The target was a hydrolase from Pseudomonadota, possibly a single domain of it: MGGHRAVVFDLDGLMIDTERVALECWLEAASAAGWEVSRETCLALVGLGQRESRQALLDRMGGRFPLTEVSARGRERYLQRLRSEGVSVKPGLVELLDWLAASEVPVAVATSTQHALAIEKLALAGLDGRFETIVCGDQVPRGKPAPDVYREAVARIDTDPAQCVALEDSEIGLRAAHAAGLACIVVPDLMPPSPEFEPLAHAIVPSLREARELLAAMLRADVG

Its site spanned several helices and the neighboring strands and loops, mixing hydrophobic patches with charged side chains and exposed backbone. The starting design was an 85-residue minibinder: MDEEEIYTPEEERRYLSKYFIRQYRRFAEVYKEAVKKAKSGKFTDKDLDKFLRDPRVQNFFAEVAFLKRKGWTDEDLEELIKEAR

Predicted complex (target, then binder):
């Protein structure tokens, strides 16, 4: 395989600063229910599957913790905050998208977020119309870390997975991209990938600016 | 967070309708060019393959399938296409 020719973006935590807001809203909901859960406790659960995260949280907080209620209230707070405050893009994103568009590099979004919500988040972030291809969690049988969203995105843009680069913030996203055969640059948000999964990454960099530098090399590697 | 349903049907319809109209317009650009070439008598099997593989065509077909799976009728989609024109 020669150089890479397309980029597939994760949404939350990579393009937009929504994972931080979600965490804050969840913690506020727990506090409103009379439970003080530390950020460290929540961050320790980042990257685990839903069942594993639920069980680990209950083990730490006790079986009386009202997990279902807190999560429901957190989601309500989250949506209200996004709609009232807007959605912040991650530093370097707009410059990266402009550069990719000027270079005629195909792009797509592969997200765990529901289709309608992903569309709303992109609009709230001022990114309306930037992506022709948006593949969402409710459009595929299995969510991340399964490869389904990435496989679908690559198929829609008519590209070989080995010629695509994924940009991800999370361990479950890294695993999904790798399972789909894409090189993956990780730009950590709340937590980096665990040591077990770090080797799956093409690179782990601190920002989209550094990711852009790597992409410049990767997209041109085949020019001889 | 959780993957549970978070929109009323009306809220969901608003965002999905706007997105569908955008996808249709992109599809329509490709379709118009294909039809123009077909009318000229110069449309080959390679042209058909190129059309079917175009991301704008693929995205539009995928969106139609998704909306129909969610219960949108042909009539719903036809109304949006009329609006998009």
């Amino acid at each position: 395989m020669g150089g890479h020719r397309a980029v597939v973006f994760d949404l939350d935590g990579l393009m937009i600063d929504t994972e931080r807001v979600a965490l804050e809203c969840w913690l506020e909901a727990a506090s409103a229910a009379g439970w003080e859960v530390s950020r460290e406790t929540c961050l320790a659960l980042v990257g685990l599957g839903q069942r594993e995260s639920r069980q680990a949280l209950l083990d730490r907080m006790g079986g009386r913790f009202p997990l279902t209620e807190v999560s429901a209230r957190g989601r309500e707070r989250y949506l209200q905050r996004l709609r009232s405050e807007g959605v912040s893009v991650k530093p370097g994103l707009v410059e990266l998208l402009d550069w990719l568009a000027a270079s005629e590099v195909p792009v797509a979004v592969a997200t765990s977020t529901q289709h309608a919500l992903a569309i709303e988040k992109l609009a709230l972030a001022g990114l309306d119309g930037r992506f022709e291809t948006i593949v969402c969690g409710d459009q595929v049988p299995r969510g991340k870390p399964a490869p389904d969203v990435y496989r679908e995105a690559v198929a829609r843009i008519d590209t070989d997975p080995a010629q695509c680069v994924a940009l991800e913030d999370s361990e479950i996203g890294l695993r999904a991209a790798h399972a789909a055969g894409l090189a993956c640059i990780v730009v950590p948000d709340l937590m980096p990938p665990s040591p077990e999964f770090e080797p799956l990454a093409h690179a782990i960099v601190p920002s989209l600016r550094e990711a852009r530098e790597l992409l410049a090399a990767m997209l041109r590697a085949d020019v001889g | 967070m959780d993957e549970e349903e978070i929109y009323t049907p009306e809220e969901e319809r608003r965002y999905l309708s706007k997105y569908f109209i955008r996808q249709y317009r992109r599809f329509a650009e490709v379709y118009k060019e294909a039809v123009k070439k077909a009318k000229s008598g110069k449309f080959t099997d390679k042209d058909l393959d190129k059309f079917l593989r175009d991301p704008r065509v693929q995205n539009f077909f995928a969106e139609v399938a998704f909306l129909k799976r969610k219960g949108w009728t042909d009539e719903d989609l036809e109304e949006l296409i009329k609006e998009a024109r």

All structures and binding effects described here were computed, and none was measured. The binder's N-terminal loop lay along target R75, L79 and L117, its first helix crossed target H115, A116 and I119, and its third helix faced target E132, T133 and D138. Substitutions always refer to the binder.

E5G was predicted to bind better than the start and was carried forward. In the binder's N-terminal loop, E5 had no steady partner, and glycine only grazed target R75. Binder E3 gained a hydrogen bond to target T113, although binder E4 and K18 lost salt bridges. Glycine's flexibility may have let the loop settle differently.

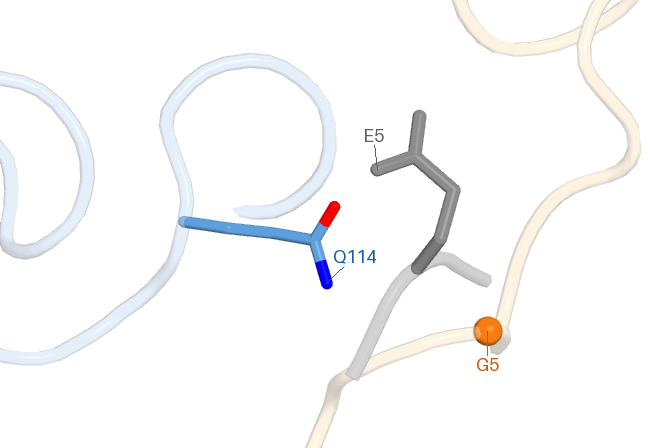
E5G near target Q114, with the old side chain gray, the new residue orange and the target blue. In every panel, a dashed line is a polar contact in that particular model; the text follows the consensus of the predictions, so the two can differ.

N59D+E63S came out far behind the best design so far in the prediction. On the third helix, binder N59 had hydrogen-bonded to target T133, R156 and the E132 backbone, and binder E63 to target H115. The variant could not be placed reliably, so its contacts were unknown, and neither substitution could be blamed alone.

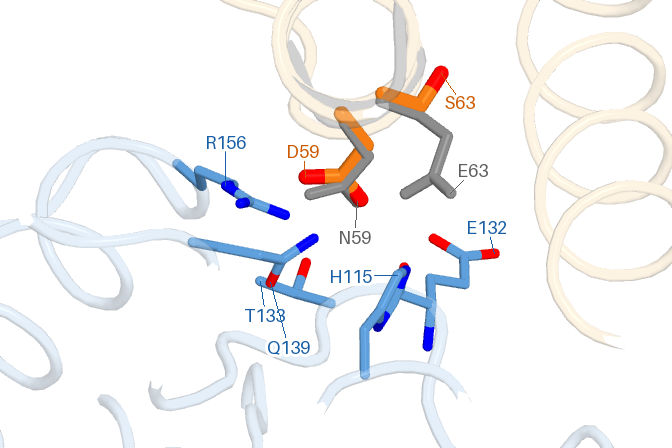
N59D+E63S laid onto the earlier pose, beside target H115, E132, T133 and R156.

F66Y left predicted binding about unchanged and was not kept. Either ring, projecting from the third helix, rested against target H115, D138 and Q139. The tyrosine added a hydrogen bond to D138 without evident benefit.

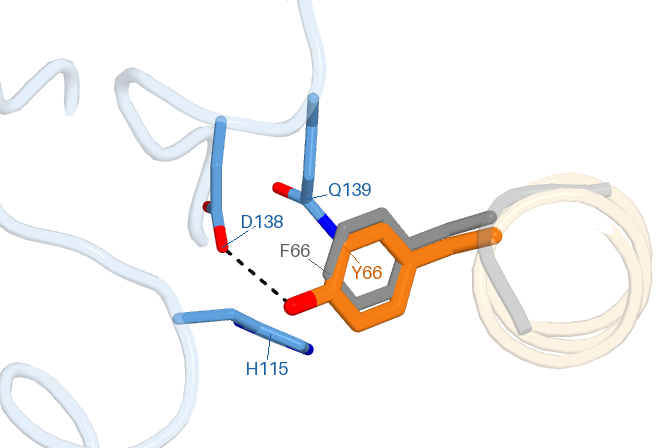
F66Y with target H115, D138 and Q139.

Y19L was expected to reduce affinity sharply. The first-helix tyrosine had lain against target H115, I119 and I134, and the shorter leucine no longer reached I134. Contacts also shifted in the N-terminal loop, where binder D2 lost its salt bridge to target R75.

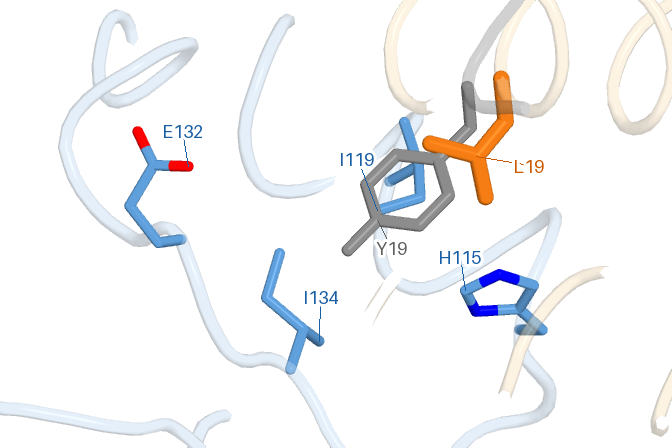
Y19L among target H115, I119 and I134.

E12A+E63R was far inferior by the score. Binder E12, on the first helix, had only brushed target Q114 and A116, whereas binder E63 had hydrogen-bonded to target H115. Reversing the charge at 63 was a plausible cause, but the substitutions were not separated and no trustworthy pose emerged.

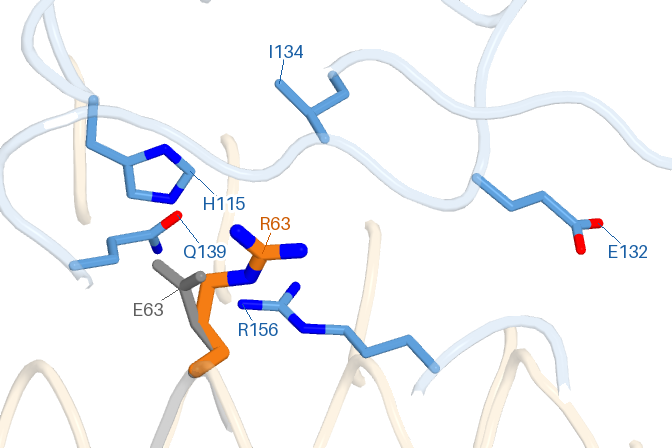
E63R superimposed on the earlier pose, near target H115, E132 and R156.

With P55A, the prediction hardly moved, and proline stayed. Both residues made only glancing contact from the third helix with target T133, R156 and I157, suggesting that the ring contributed little.

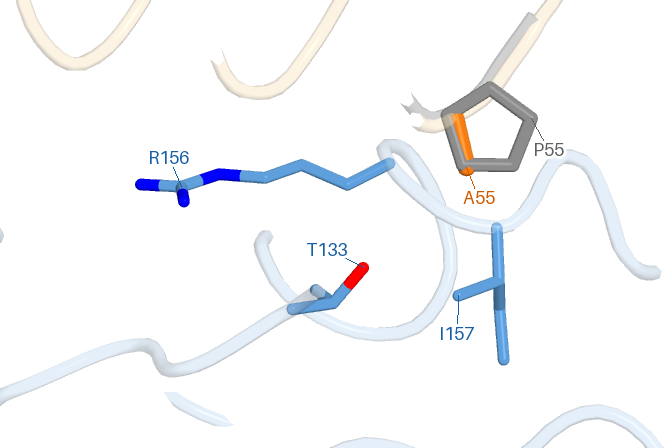
P55A opposite target T133, R156 and I157.

R22L+D54H was predicted to stabilize the complex and became the best design so far. Leucine gave up the first-helix salt bridge from binder R22 to target D128, and binder loop position 54 had no lasting contact before or after. Binder R56 now formed a salt bridge with target E132, so the benefit may have been indirect, with neither substitution isolated as its source.

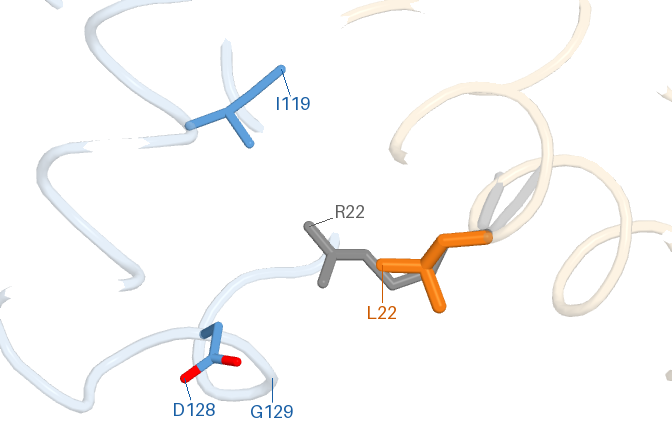
R22L near target I119, D128 and G129.

E3L+R69Q was about level by the score and was set aside. Binder E3 had hydrogen-bonded to target T113 and Q114 and paired with K121, while sitting near the like charge of target D12. Leucine instead nestled against target R75, Y78 and L117, perhaps an even trade of polar contacts for packing. On the third helix, R69Q removed a faint contact with target Q139.

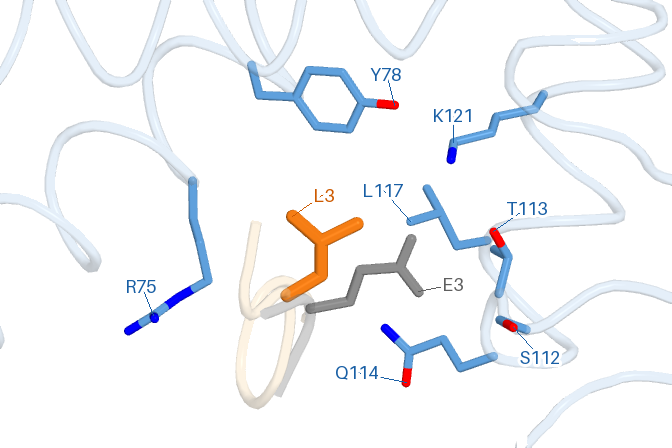
E3L with target R75, Y78, T113, Q114, L117 and K121.

F66Y, made on the updated design, again had no clear effect on predicted affinity. Tyrosine kept the ring's packing and hydrogen-bonded to target D138, a bond that may merely have repaid the cost of displacing water. Phenylalanine remained.

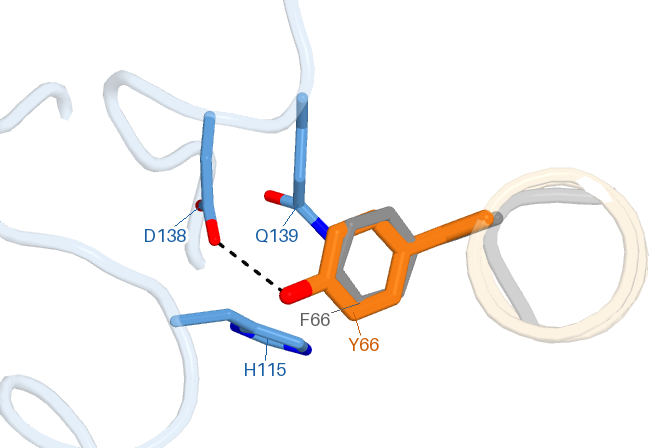
F66Y beside target H115, D138 and Q139.

Y19Q was predicted to bind about as well as the best design so far and was not adopted. Glutamine touched target I119 but lost H115 and I134. Lost packing therefore could not by itself explain the earlier leucine result. The two variants had different backgrounds, and their contacts left the contrast unresolved.

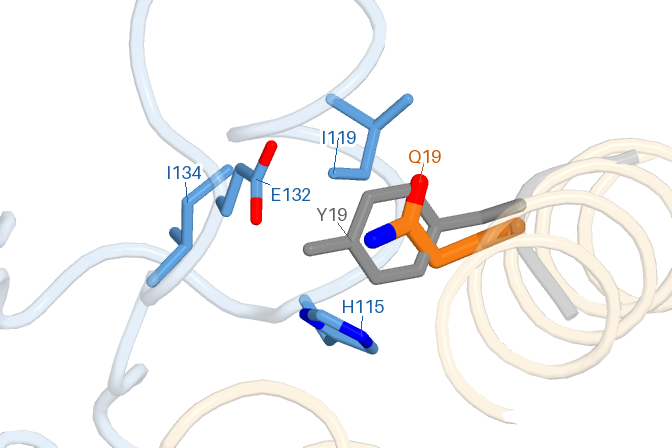
Y19Q with target H115, I119 and I134.

N59M was predicted to destabilize the complex greatly. Methionine leaned on target T133 and R156 but lacked asparagine's hydrogen bonds to T133 and the E132 backbone. Binder Q23 and R26 also lost polar contacts with target E132. This lone substitution suggested that the small amide anchored a wider network.

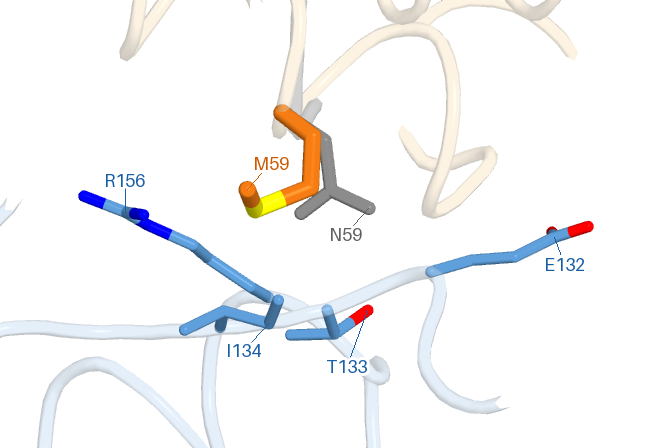
N59M facing target E132, T133 and R156.

D2W+Q23Y came out behind in the prediction. In the N-terminal loop, tryptophan exchanged a salt bridge with target R75 for a backbone hydrogen bond and packing across target A22, G74, R75 and Y78, while binder M1 lost its hold on much of that patch. The first-helix tyrosine preserved the hydrogen bond to the target E132 backbone. Tryptophan may have displaced M1, but either substitution could have caused the decline.

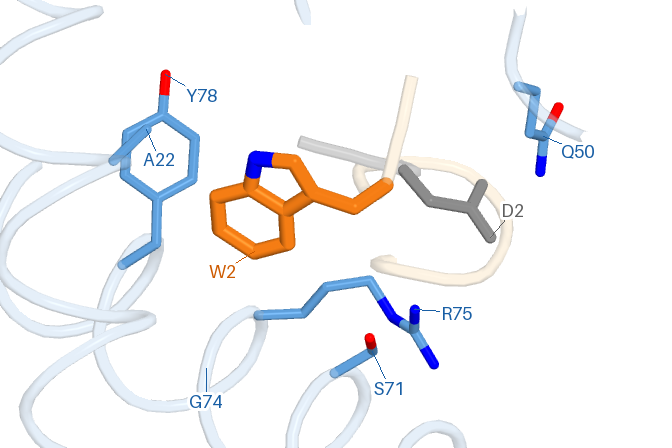
D2W near target A22, G74, R75 and Y78.

D2E made little difference to expected affinity, so aspartate was retained. The longer acid kept the salt bridge to target R75 and also reached target R54, while binder E3 lost a hydrogen bond to the target Q114 backbone.

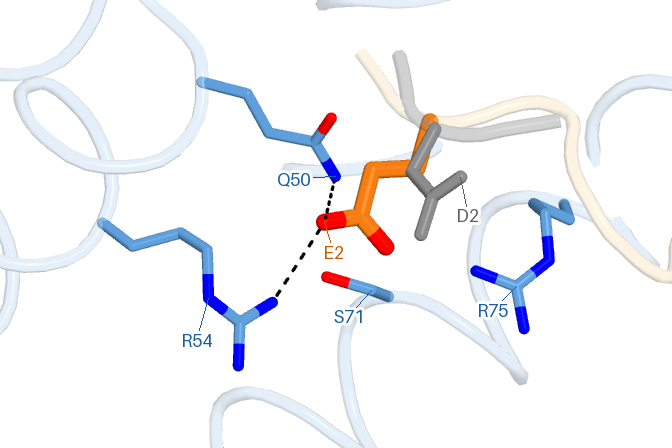
D2E with target R54 and R75.

N59H+R69I was predicted to bind far worse. Histidine contacted target T133, I134 and R156 but lost the hydrogen bonds to T133 and the E132 backbone, and isoleucine gave up only a marginal contact with target Q139. As with N59M, binder Q23 and R26 lost polar contacts with target E132, implicating position 59 without proving it responsible.

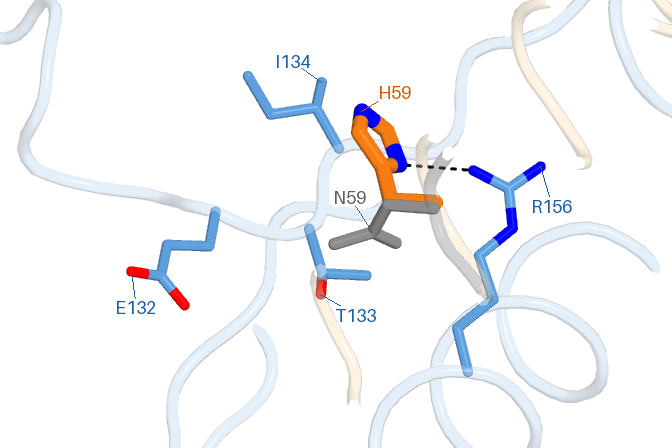
N59H beside target E132, T133, I134 and R156.

Y15I was expected to enhance affinity and was kept. The first-helix tyrosine had rested on target A116 and E120, hydrogen-bonding to the latter. Isoleucine lay against target A116 and I119, a nonpolar patch that probably suited a branched hydrocarbon. Elsewhere, binder Q58 gained contact with target R156, and binder Y7 lost a hydrogen bond to the target A116 backbone.

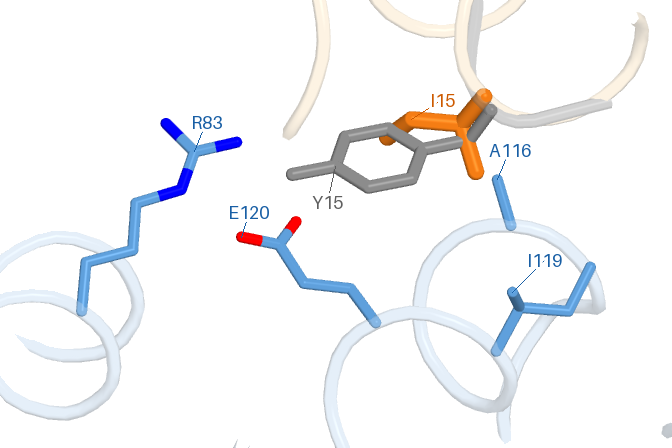
Y15I with target A116, I119 and E120.

The best design overall carried E5G+Y15I+R22L+D54H, was far superior to the start by the score, and had a confidently predicted interface: MDEEGIYTPEEERRILSKYFILQYRRFAEVYKEAVKKAKSGKFTDKDLDKFLRHPRVQNFFAEVAFLKRKGWTDEDLEELIKEAR

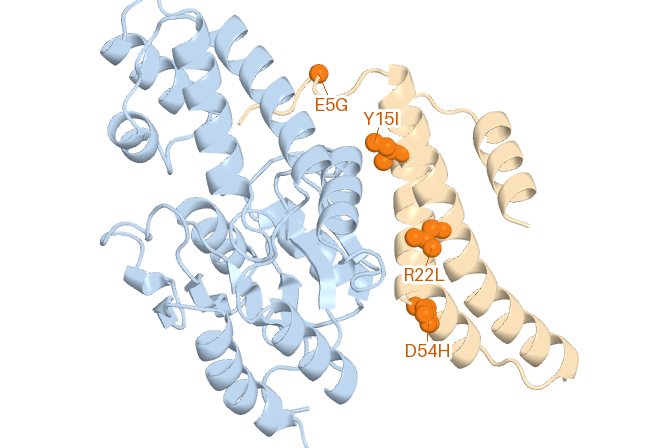
The final complex, with the target pale blue, the binder pale orange and side chains that differ from the start as orange spheres.

The predictions favored a binder that met target E132 and T133 with polar groups, most clearly asparagine at 59, accompanied by binder Q23, R26 and R56. They also favored isoleucine at 15 against target A116 and I119, glycine at 5 in the loop, and L22 and H54 as a pair. Around target H115, the preferred binder kept Y19, an aromatic ring at 66 and glutamate at 63, although 63 was only changed alongside other positions. Either acid served at binder position 2, opposite target R75.

The substitutions to avoid, on these predictions, were replacements of N59, leucine at 19 (though glutamine was tolerated), the pairs that removed E63, and D2W+Q23Y. An added hydrogen bond at binder position 66 or salt bridge at 2 brought no predicted gain.